The target was a DUF2945 domain-containing protein from Paenibacillus: MSKFKKGDAVQWTSQGQGRTTTKRGTVHIKVLAMRNPGHFLPEGTKKSHIKFDLRVAEFERFIIAVPRGGKSQIIDYYCPRPSLLQLVEEGDNQ

The starting design was a 70-residue minibinder: NVQEGLSPRQKRELERAKRIAIPLSGVIGALMMRVDALIARSRGRRRRAYRRLHRRLKRIFDALNEIINA

Predicted starting complex, target first:
Amino acid sequence: MSKFKKGDAVQWTSQGQGRTTTKRGTVHIKVLAMRNPGHFLPEGTKKSHIKFDLRVAEFERFIIAVPRGGKSQIIDYYCPRPSLLQLVEEGDNQ
Amino acid sequence: NVQEGLSPRQKRELERAKRIAIPLSGVIGALMMRVDALIARSRGRRRRAYRRLHRRLKRIFDALNEIINA
């Protein structure tokens, strides 16, 4: 049974350079264990928009689509550890 | 909201479809990796032909993943 499905609004927090950053996005697709994650990206996705290492993992995980926002139409793709992901429900917007 | 509204029979049918789709997606993924290698070693008309093949495999792969993730 999958913890998340395509279209789920999710968020996660990461740390880098002494800062904590929270990102929000939409689940794009589940990547099965031991599969090439690059094959699960939309056709023609540019390398500069891929924000994770394309290495194979021994666990299933989720590619998250994150729009850059503002006037940009660019979508960045992330693949955080599944344990970091939390659903964002309506009304949790703060 | 794909799970909403499915009968127990429909859920069983979906689970059977997933059991078939998972290994098929693995085969398609392996073929895509081989075609990726051919693209990397080719140029011109041959490379364009391999890219068309990759797009066809990708469409099949995506359809299988829709079943798997349903």

The site comprised the target's helical residues His39 and Phe40, strand residues Ile29 and Lys30, and loop residues Lys5, Leu32, Arg35, Asn36, Leu41, Pro42 and Glu43. All structures and binding effects described here are model predictions, and none should be taken as an experimental finding.

The binder met this site with two helices. From the first, Ile22 lay against target Leu32, its backbone and Ser25 hydrogen-bonded to Arg35, and Met32, Met33 and Asp36 gathered around His39. From the second, Arg55 reached Glu43, Lys58 bonded to the target backbone, Phe61 and Asn65 flanked Phe40, and Asn69 bonded to the backbone of Lys30. Each variant made one replacement in the best design so far, initially the starting design.

## Serine 25 to alanine

In the serine 25 to alanine variant, the binder's predicted hold on the target was far weaker. Ser25, in the first helix, had hydrogen-bonded to target Arg35, and without its hydroxyl the binder could not be placed reliably. Alanine is similar in size and favors helices, so the missing bond was the likely cause.

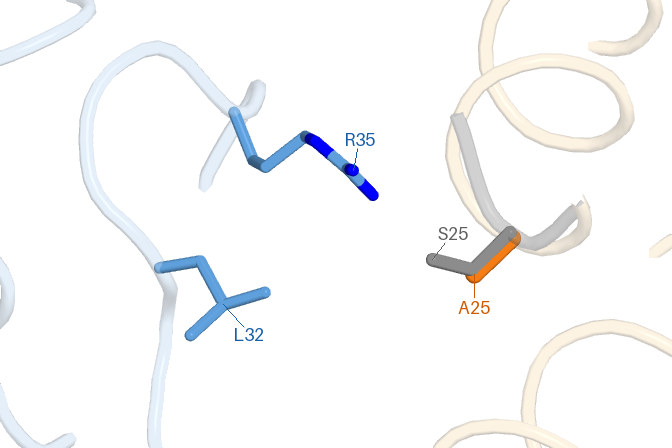
Serine 25 to alanine near target Leu32 and Arg35, with the old side chain in gray, the new one in orange and target residues in blue. In every panel, a dashed line is a polar contact in that particular model; the text goes by what most predictions agree on, which may be fewer bonds.

## Glycine 26 to alanine

Per the model, binding after changing glycine 26 to alanine moved neither up nor down appreciably. Both residues only grazed target Arg35 from the first helix. A methyl group apparently fitted without adding anything useful, and glycine was kept.

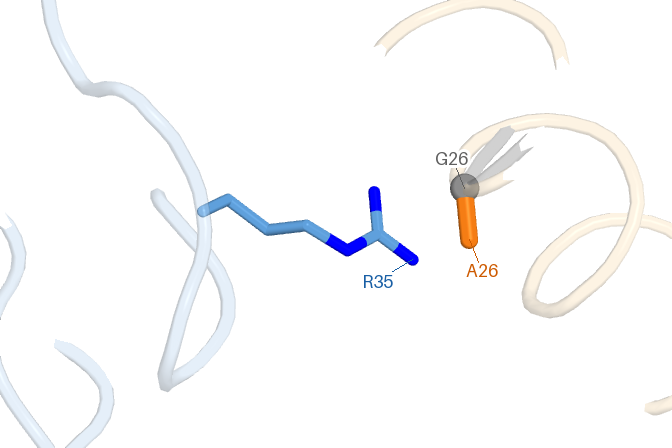
Glycine 26 to alanine beside target Arg35.

## Aspartate 36 to threonine

Changing aspartate 36 to threonine made the binder stick far less tightly in the prediction. Asp36 had hydrogen-bonded to target His39, whereas the variant had no dependable bound arrangement. Threonine lacks the negative charge and branches close to the backbone, which suits helices poorly; either difference could have contributed.

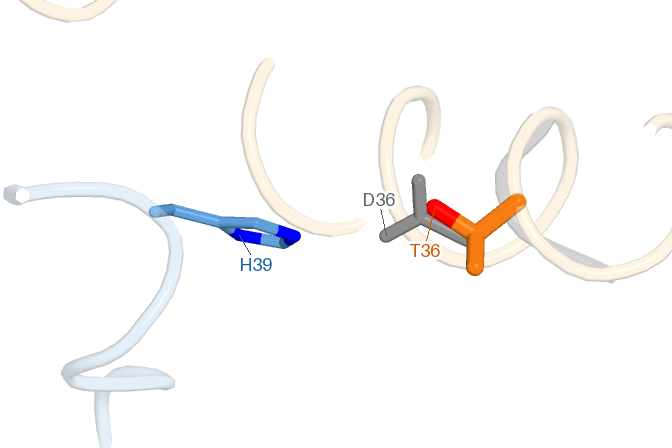
Aspartate 36 to threonine near target His39, with the variant laid onto the earlier design's pose.

## Isoleucine 68 to proline

Replacing isoleucine 68 with proline brought a large probable impairment of binding. Ile68 had no consistent target contact in the starting design, yet the variant's position on the target became uncertain. Proline cannot donate a backbone hydrogen bond, and may have distorted the end of the second helix, which carried Asn65 and Asn69.

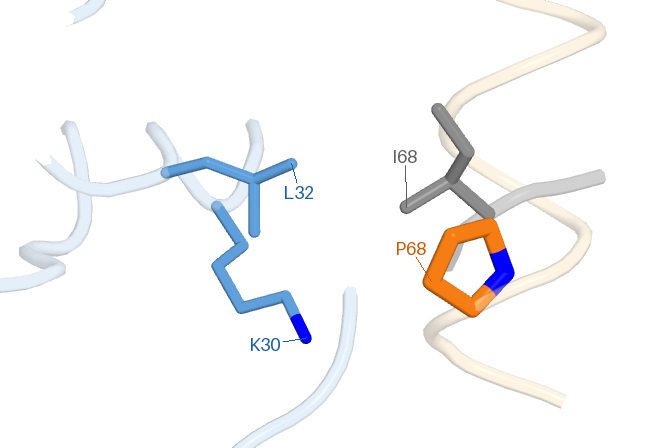
Isoleucine 68 to proline near target Lys30 and Leu32.

## Histidine 54 to arginine

With histidine 54 changed to arginine, predicted binding improved over the starting design. His54, in the second helix, had made no lasting contact, while the longer arginine just reached target His39 and Glu43. Its positive charge may have complemented Glu43, but such faint contacts did not fully explain the gain, especially as binder Asp36 lost its bond to His39. This variant became the best design so far.

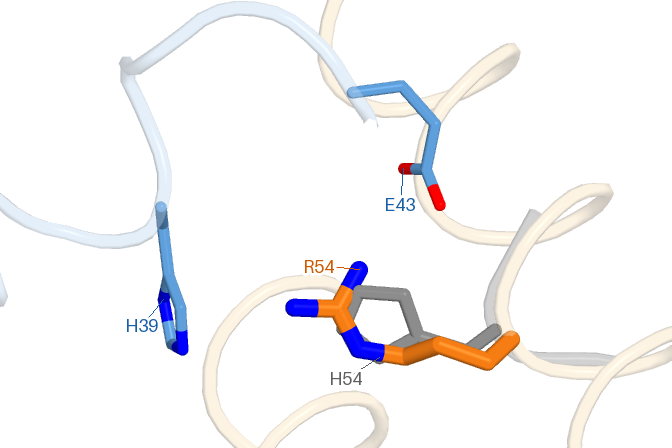
Histidine 54 to arginine near target His39 and Glu43.

## Lysine 58 to glutamate

Edited from lysine 58 to glutamate, the binder was expected to bind much less strongly. Lys58, in the second helix, had hydrogen-bonded to the backbone of target His39 and Leu41 and rested against Glu43. The variant found no convincing placement. Glutamate cannot donate bonds to backbone carbonyls, and its charge would probably be repelled by Glu43.

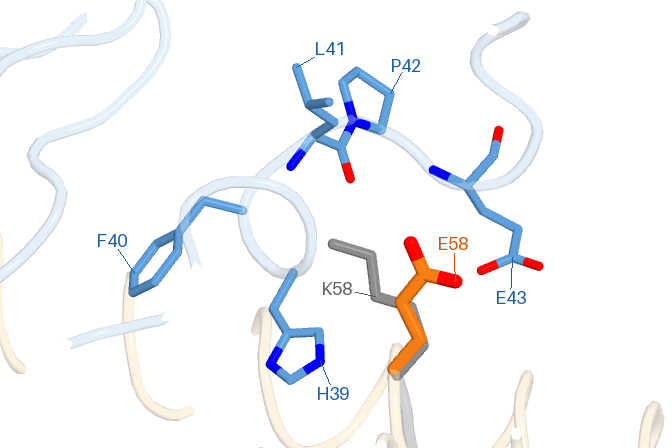
Lysine 58 to glutamate, laid onto the earlier design's pose, with target His39, Phe40, Leu41, Pro42 and Glu43.

## Phenylalanine 61 to leucine

In the phenylalanine 61 to leucine variant, the modelled hold was far weaker. From the second helix, Phe61 had pressed against both target His39 and Phe40. Leucine kept only His39, and binder Lys58 also lost contact with Glu43. A smaller hydrophobic group seemed unable to span the two target rings.

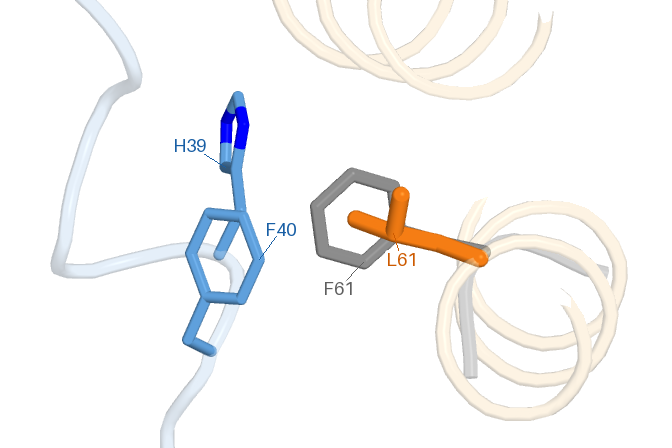
Phenylalanine 61 to leucine beside target His39 and Phe40.

## Glycine 26 to serine

After the change of glycine 26 to serine, computed binding moved downward from the best design so far. Serine brushed target Arg35 as glycine had, and binder Asn69 registered a hydrogen bond to the Lys30 backbone. These contacts did not account for the decline, though a hydroxyl without a partner may have been awkward in a narrow space.

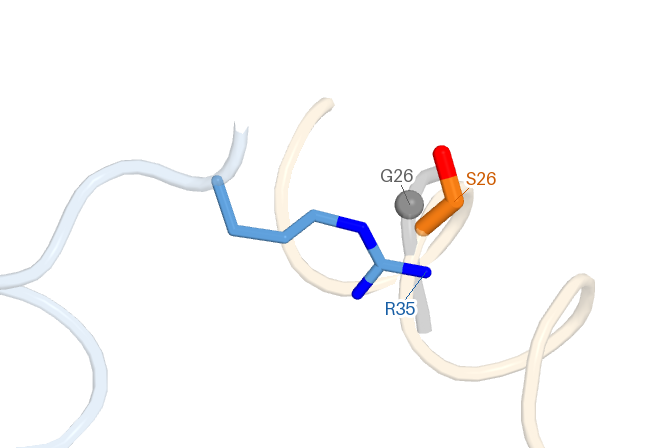
Glycine 26 to serine beside target Arg35.

## Lysine 58 to arginine

Changing lysine 58 to arginine made the binder stick less tightly, according to the model. Arginine kept the bond to the backbone of target Leu41 and formed a salt bridge with Glu43, but gave up the bond to the His39 backbone. Binder Ile68 also lost a contact with Leu32 present in the best design so far. Positive charge alone seemed insufficient, and lysine's compact amino group probably fitted the backbone better.

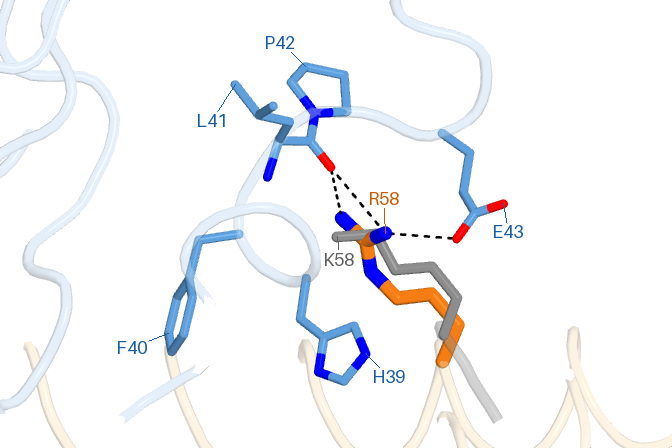
Lysine 58 to arginine with target His39, Phe40, Leu41, Pro42 and Glu43.

## Lysine 58 to valine

For lysine 58 to valine, the prediction was a severe impairment. No reliable complex emerged. Valine is short and nonpolar, so it presumably could neither reach nor bond to the backbone of target His39 and Leu41 as lysine had.

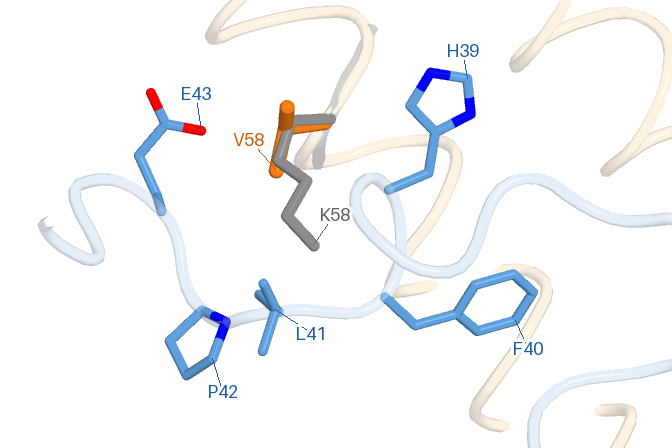
Lysine 58 to valine, laid onto the earlier design's pose, with target His39, Phe40, Leu41, Pro42 and Glu43.

## Glycine 29 to threonine

With glycine 29 changed to threonine, predicted binding deteriorated sharply. Gly29, in the first helix, had only skimmed target His39, and threonine made fuller contact with it. The branched side chain may have crowded the histidine, occupying room that glycine had left free.

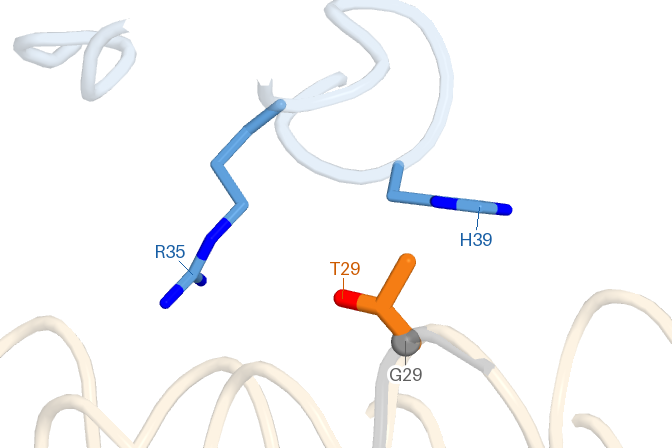
Glycine 29 to threonine near target Arg35 and His39.

## Lysine 58 to phenylalanine

Edited from lysine 58 to phenylalanine, the binder was predicted to bind far less strongly. The model could not settle where it sat. An aromatic ring supplied bulk but could not replace lysine's hydrogen bonds to the backbone of target His39 and Leu41, suggesting that this position needed a donor.

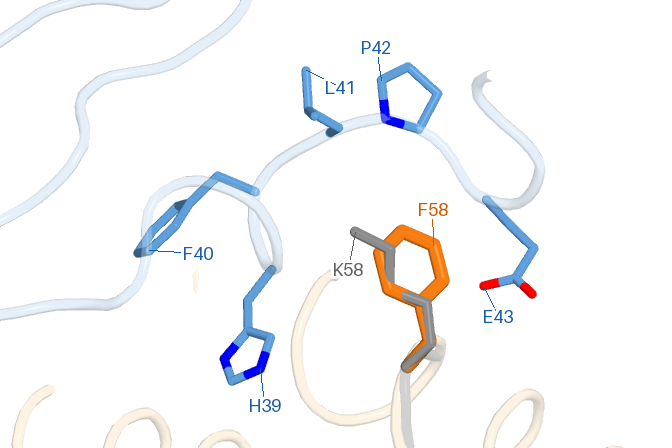
Lysine 58 to phenylalanine, laid onto the earlier design's pose, with target His39, Phe40, Leu41, Pro42 and Glu43.

## Phenylalanine 61 to alanine

In the phenylalanine 61 to alanine variant, the computed hold was much weaker. Removing the ring took away the surface that had met target His39 and Phe40, and no trustworthy binding arrangement remained. A methyl group probably left a hollow in the middle of the interface.

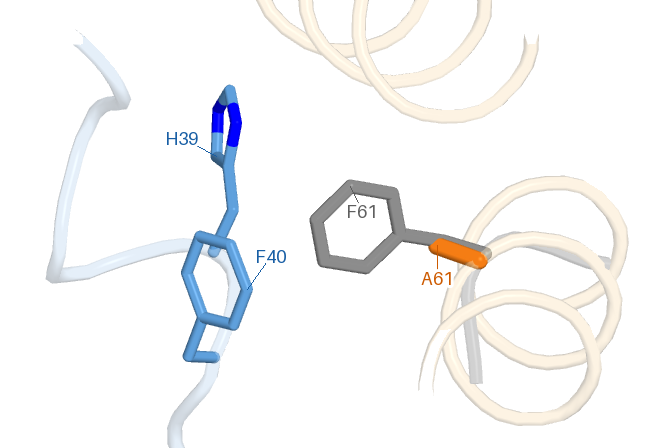
Phenylalanine 61 to alanine, laid onto the earlier design's pose, beside target His39 and Phe40.

## Glycine 26 to glutamine

Per the model, binding after changing glycine 26 to glutamine fell steeply. Glutamine leaned on target Arg35, which glycine had scarcely met. Binder Asn69 picked up the Lys30 backbone bond, but Ile68 lost Leu32. The progression from alanine through serine to glutamine suggested that larger, polar groups here increasingly disturbed the seating of the binder.

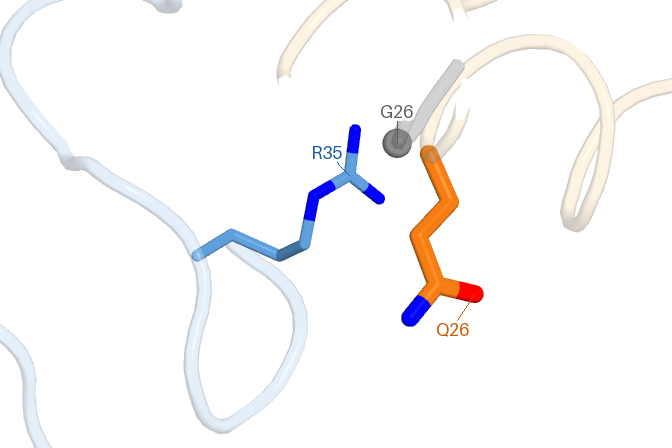
Glycine 26 to glutamine beside target Arg35.

## Aspartate 36 to glutamate

Changing aspartate 36 to glutamate made the binder stick more tightly in the prediction. Since the introduction of Arg54, Asp36 had lacked a stable target contact. Glutamate restored the hydrogen bond to target His39, and binder Arg54 now formed a salt bridge with Glu43. The extra methylene probably gave the carboxylate the reach it needed. This variant, carrying Arg54 and Glu36, became the best design so far.

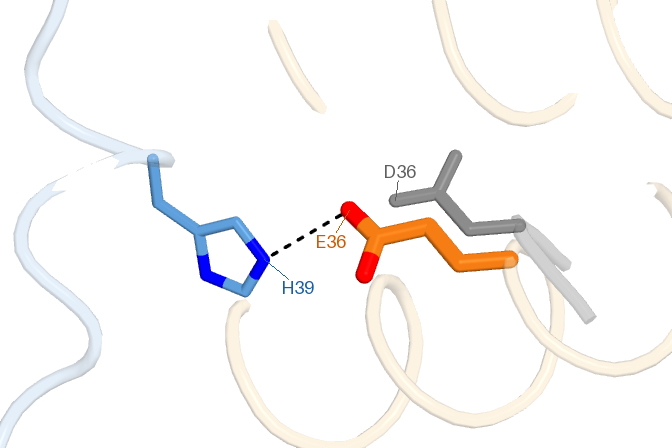
Aspartate 36 to glutamate beside target His39.

## Asparagine 69 to glutamine

Replacing asparagine 69 with glutamine gave a probable improvement in binding. Near the end of the second helix, Asn69 had rested on target Lys30 and bonded to its backbone. Glutamine preserved both interactions and also reached Ile29, although binder Asn1 lost contact with target Lys5. The longer amide apparently covered more of the strand. It joined Arg54 and Glu36 in the best design so far.

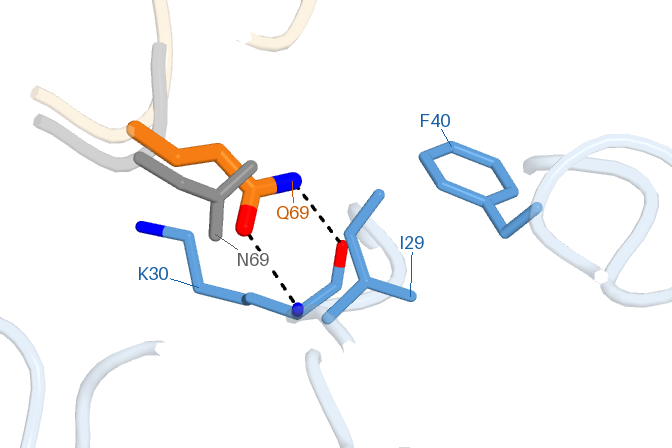
Asparagine 69 to glutamine near target Ile29, Lys30 and Phe40.

## Phenylalanine 61 to methionine

With phenylalanine 61 changed to methionine, modelled binding deteriorated greatly. Methionine lost target Phe40 and only grazed His39. Binder Arg55 came to rest on Glu43, but the Glu36 hydrogen bond and the Arg54 salt bridge both disappeared. The flat, rigid ring may therefore have steadied the surrounding polar contacts in a way that a flexible chain could not.

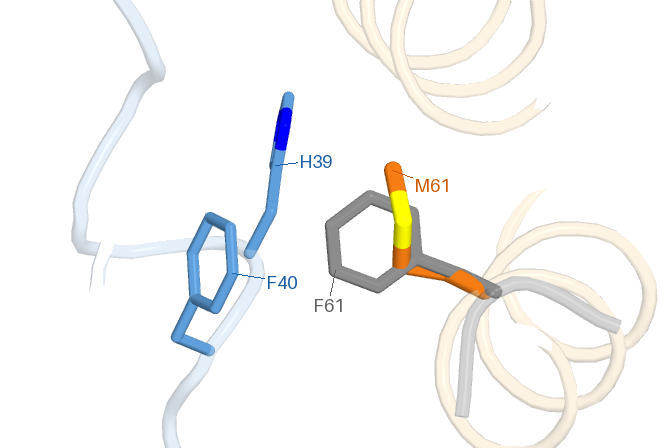
Phenylalanine 61 to methionine beside target His39 and Phe40.

## Phenylalanine 61 to valine

Edited from phenylalanine 61 to valine, the binder was expected to bind far less strongly, and it could not be positioned with any assurance. Valine was probably too short to bridge target His39 and Phe40. As with leucine and methionine, hydrophobicity alone did not appear to substitute for the ring.

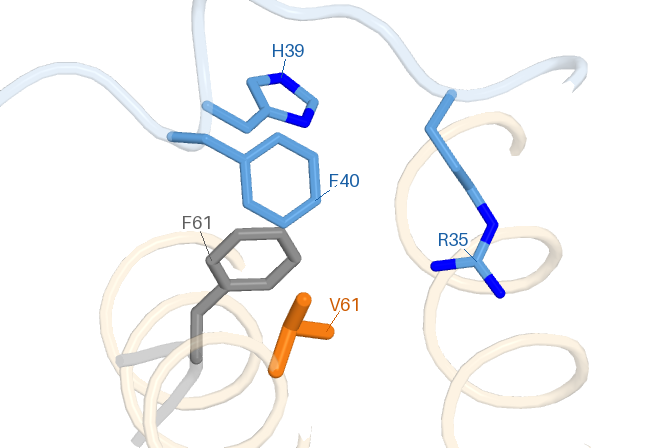
Phenylalanine 61 to valine, with target Arg35, His39 and Phe40.

## What the predictions favored

The best design overall combined histidine 54 to arginine, aspartate 36 to glutamate and asparagine 69 to glutamine. It had a confidently modelled interface and was predicted to bind far better than the starting design.

Its sequence was: NVQEGLSPRQKRELERAKRIAIPLSGVIGALMMRVEALIARSRGRRRRAYRRLRRRLKRIFDALNEIIQA

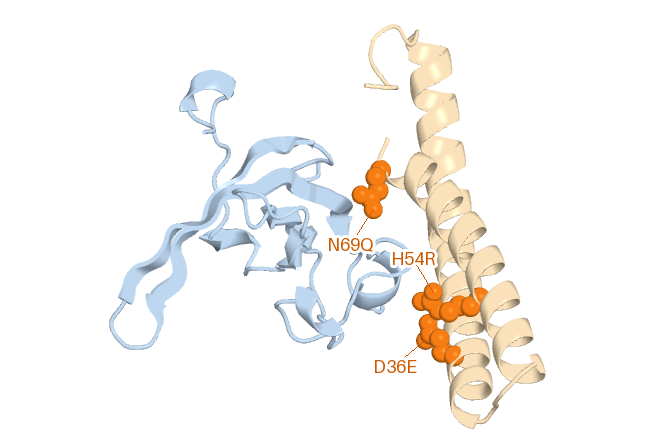
The final complex, with the target in pale blue, the binder in pale orange and side chains that differ from the start as orange spheres.

At the center of the interface, the predictions favored an aromatic ring at binder position 61 against target His39 and Phe40, lysine at 58 bonding to the His39 and Leu41 backbone, and the serine hydroxyl at 25 for Arg35. Around these, they favored long polar side chains: glutamate at 36 for His39, arginine at 54 for Glu43, and glutamine at 69 for Ile29 and Lys30. Binder Ile22 and Ile68 against Leu32, Met32 and Met33 against His39, and Asn65 against Ile29 and Phe40 completed the surface, though of these only Ile68 was varied.

The predictions also favored leaving space, with glycine or alanine at binder position 26 and glycine over threonine at 29. They weighed against aliphatic residues or methionine at 61, threonine at 36, proline at 68 and every substitute tried for Lys58, even arginine.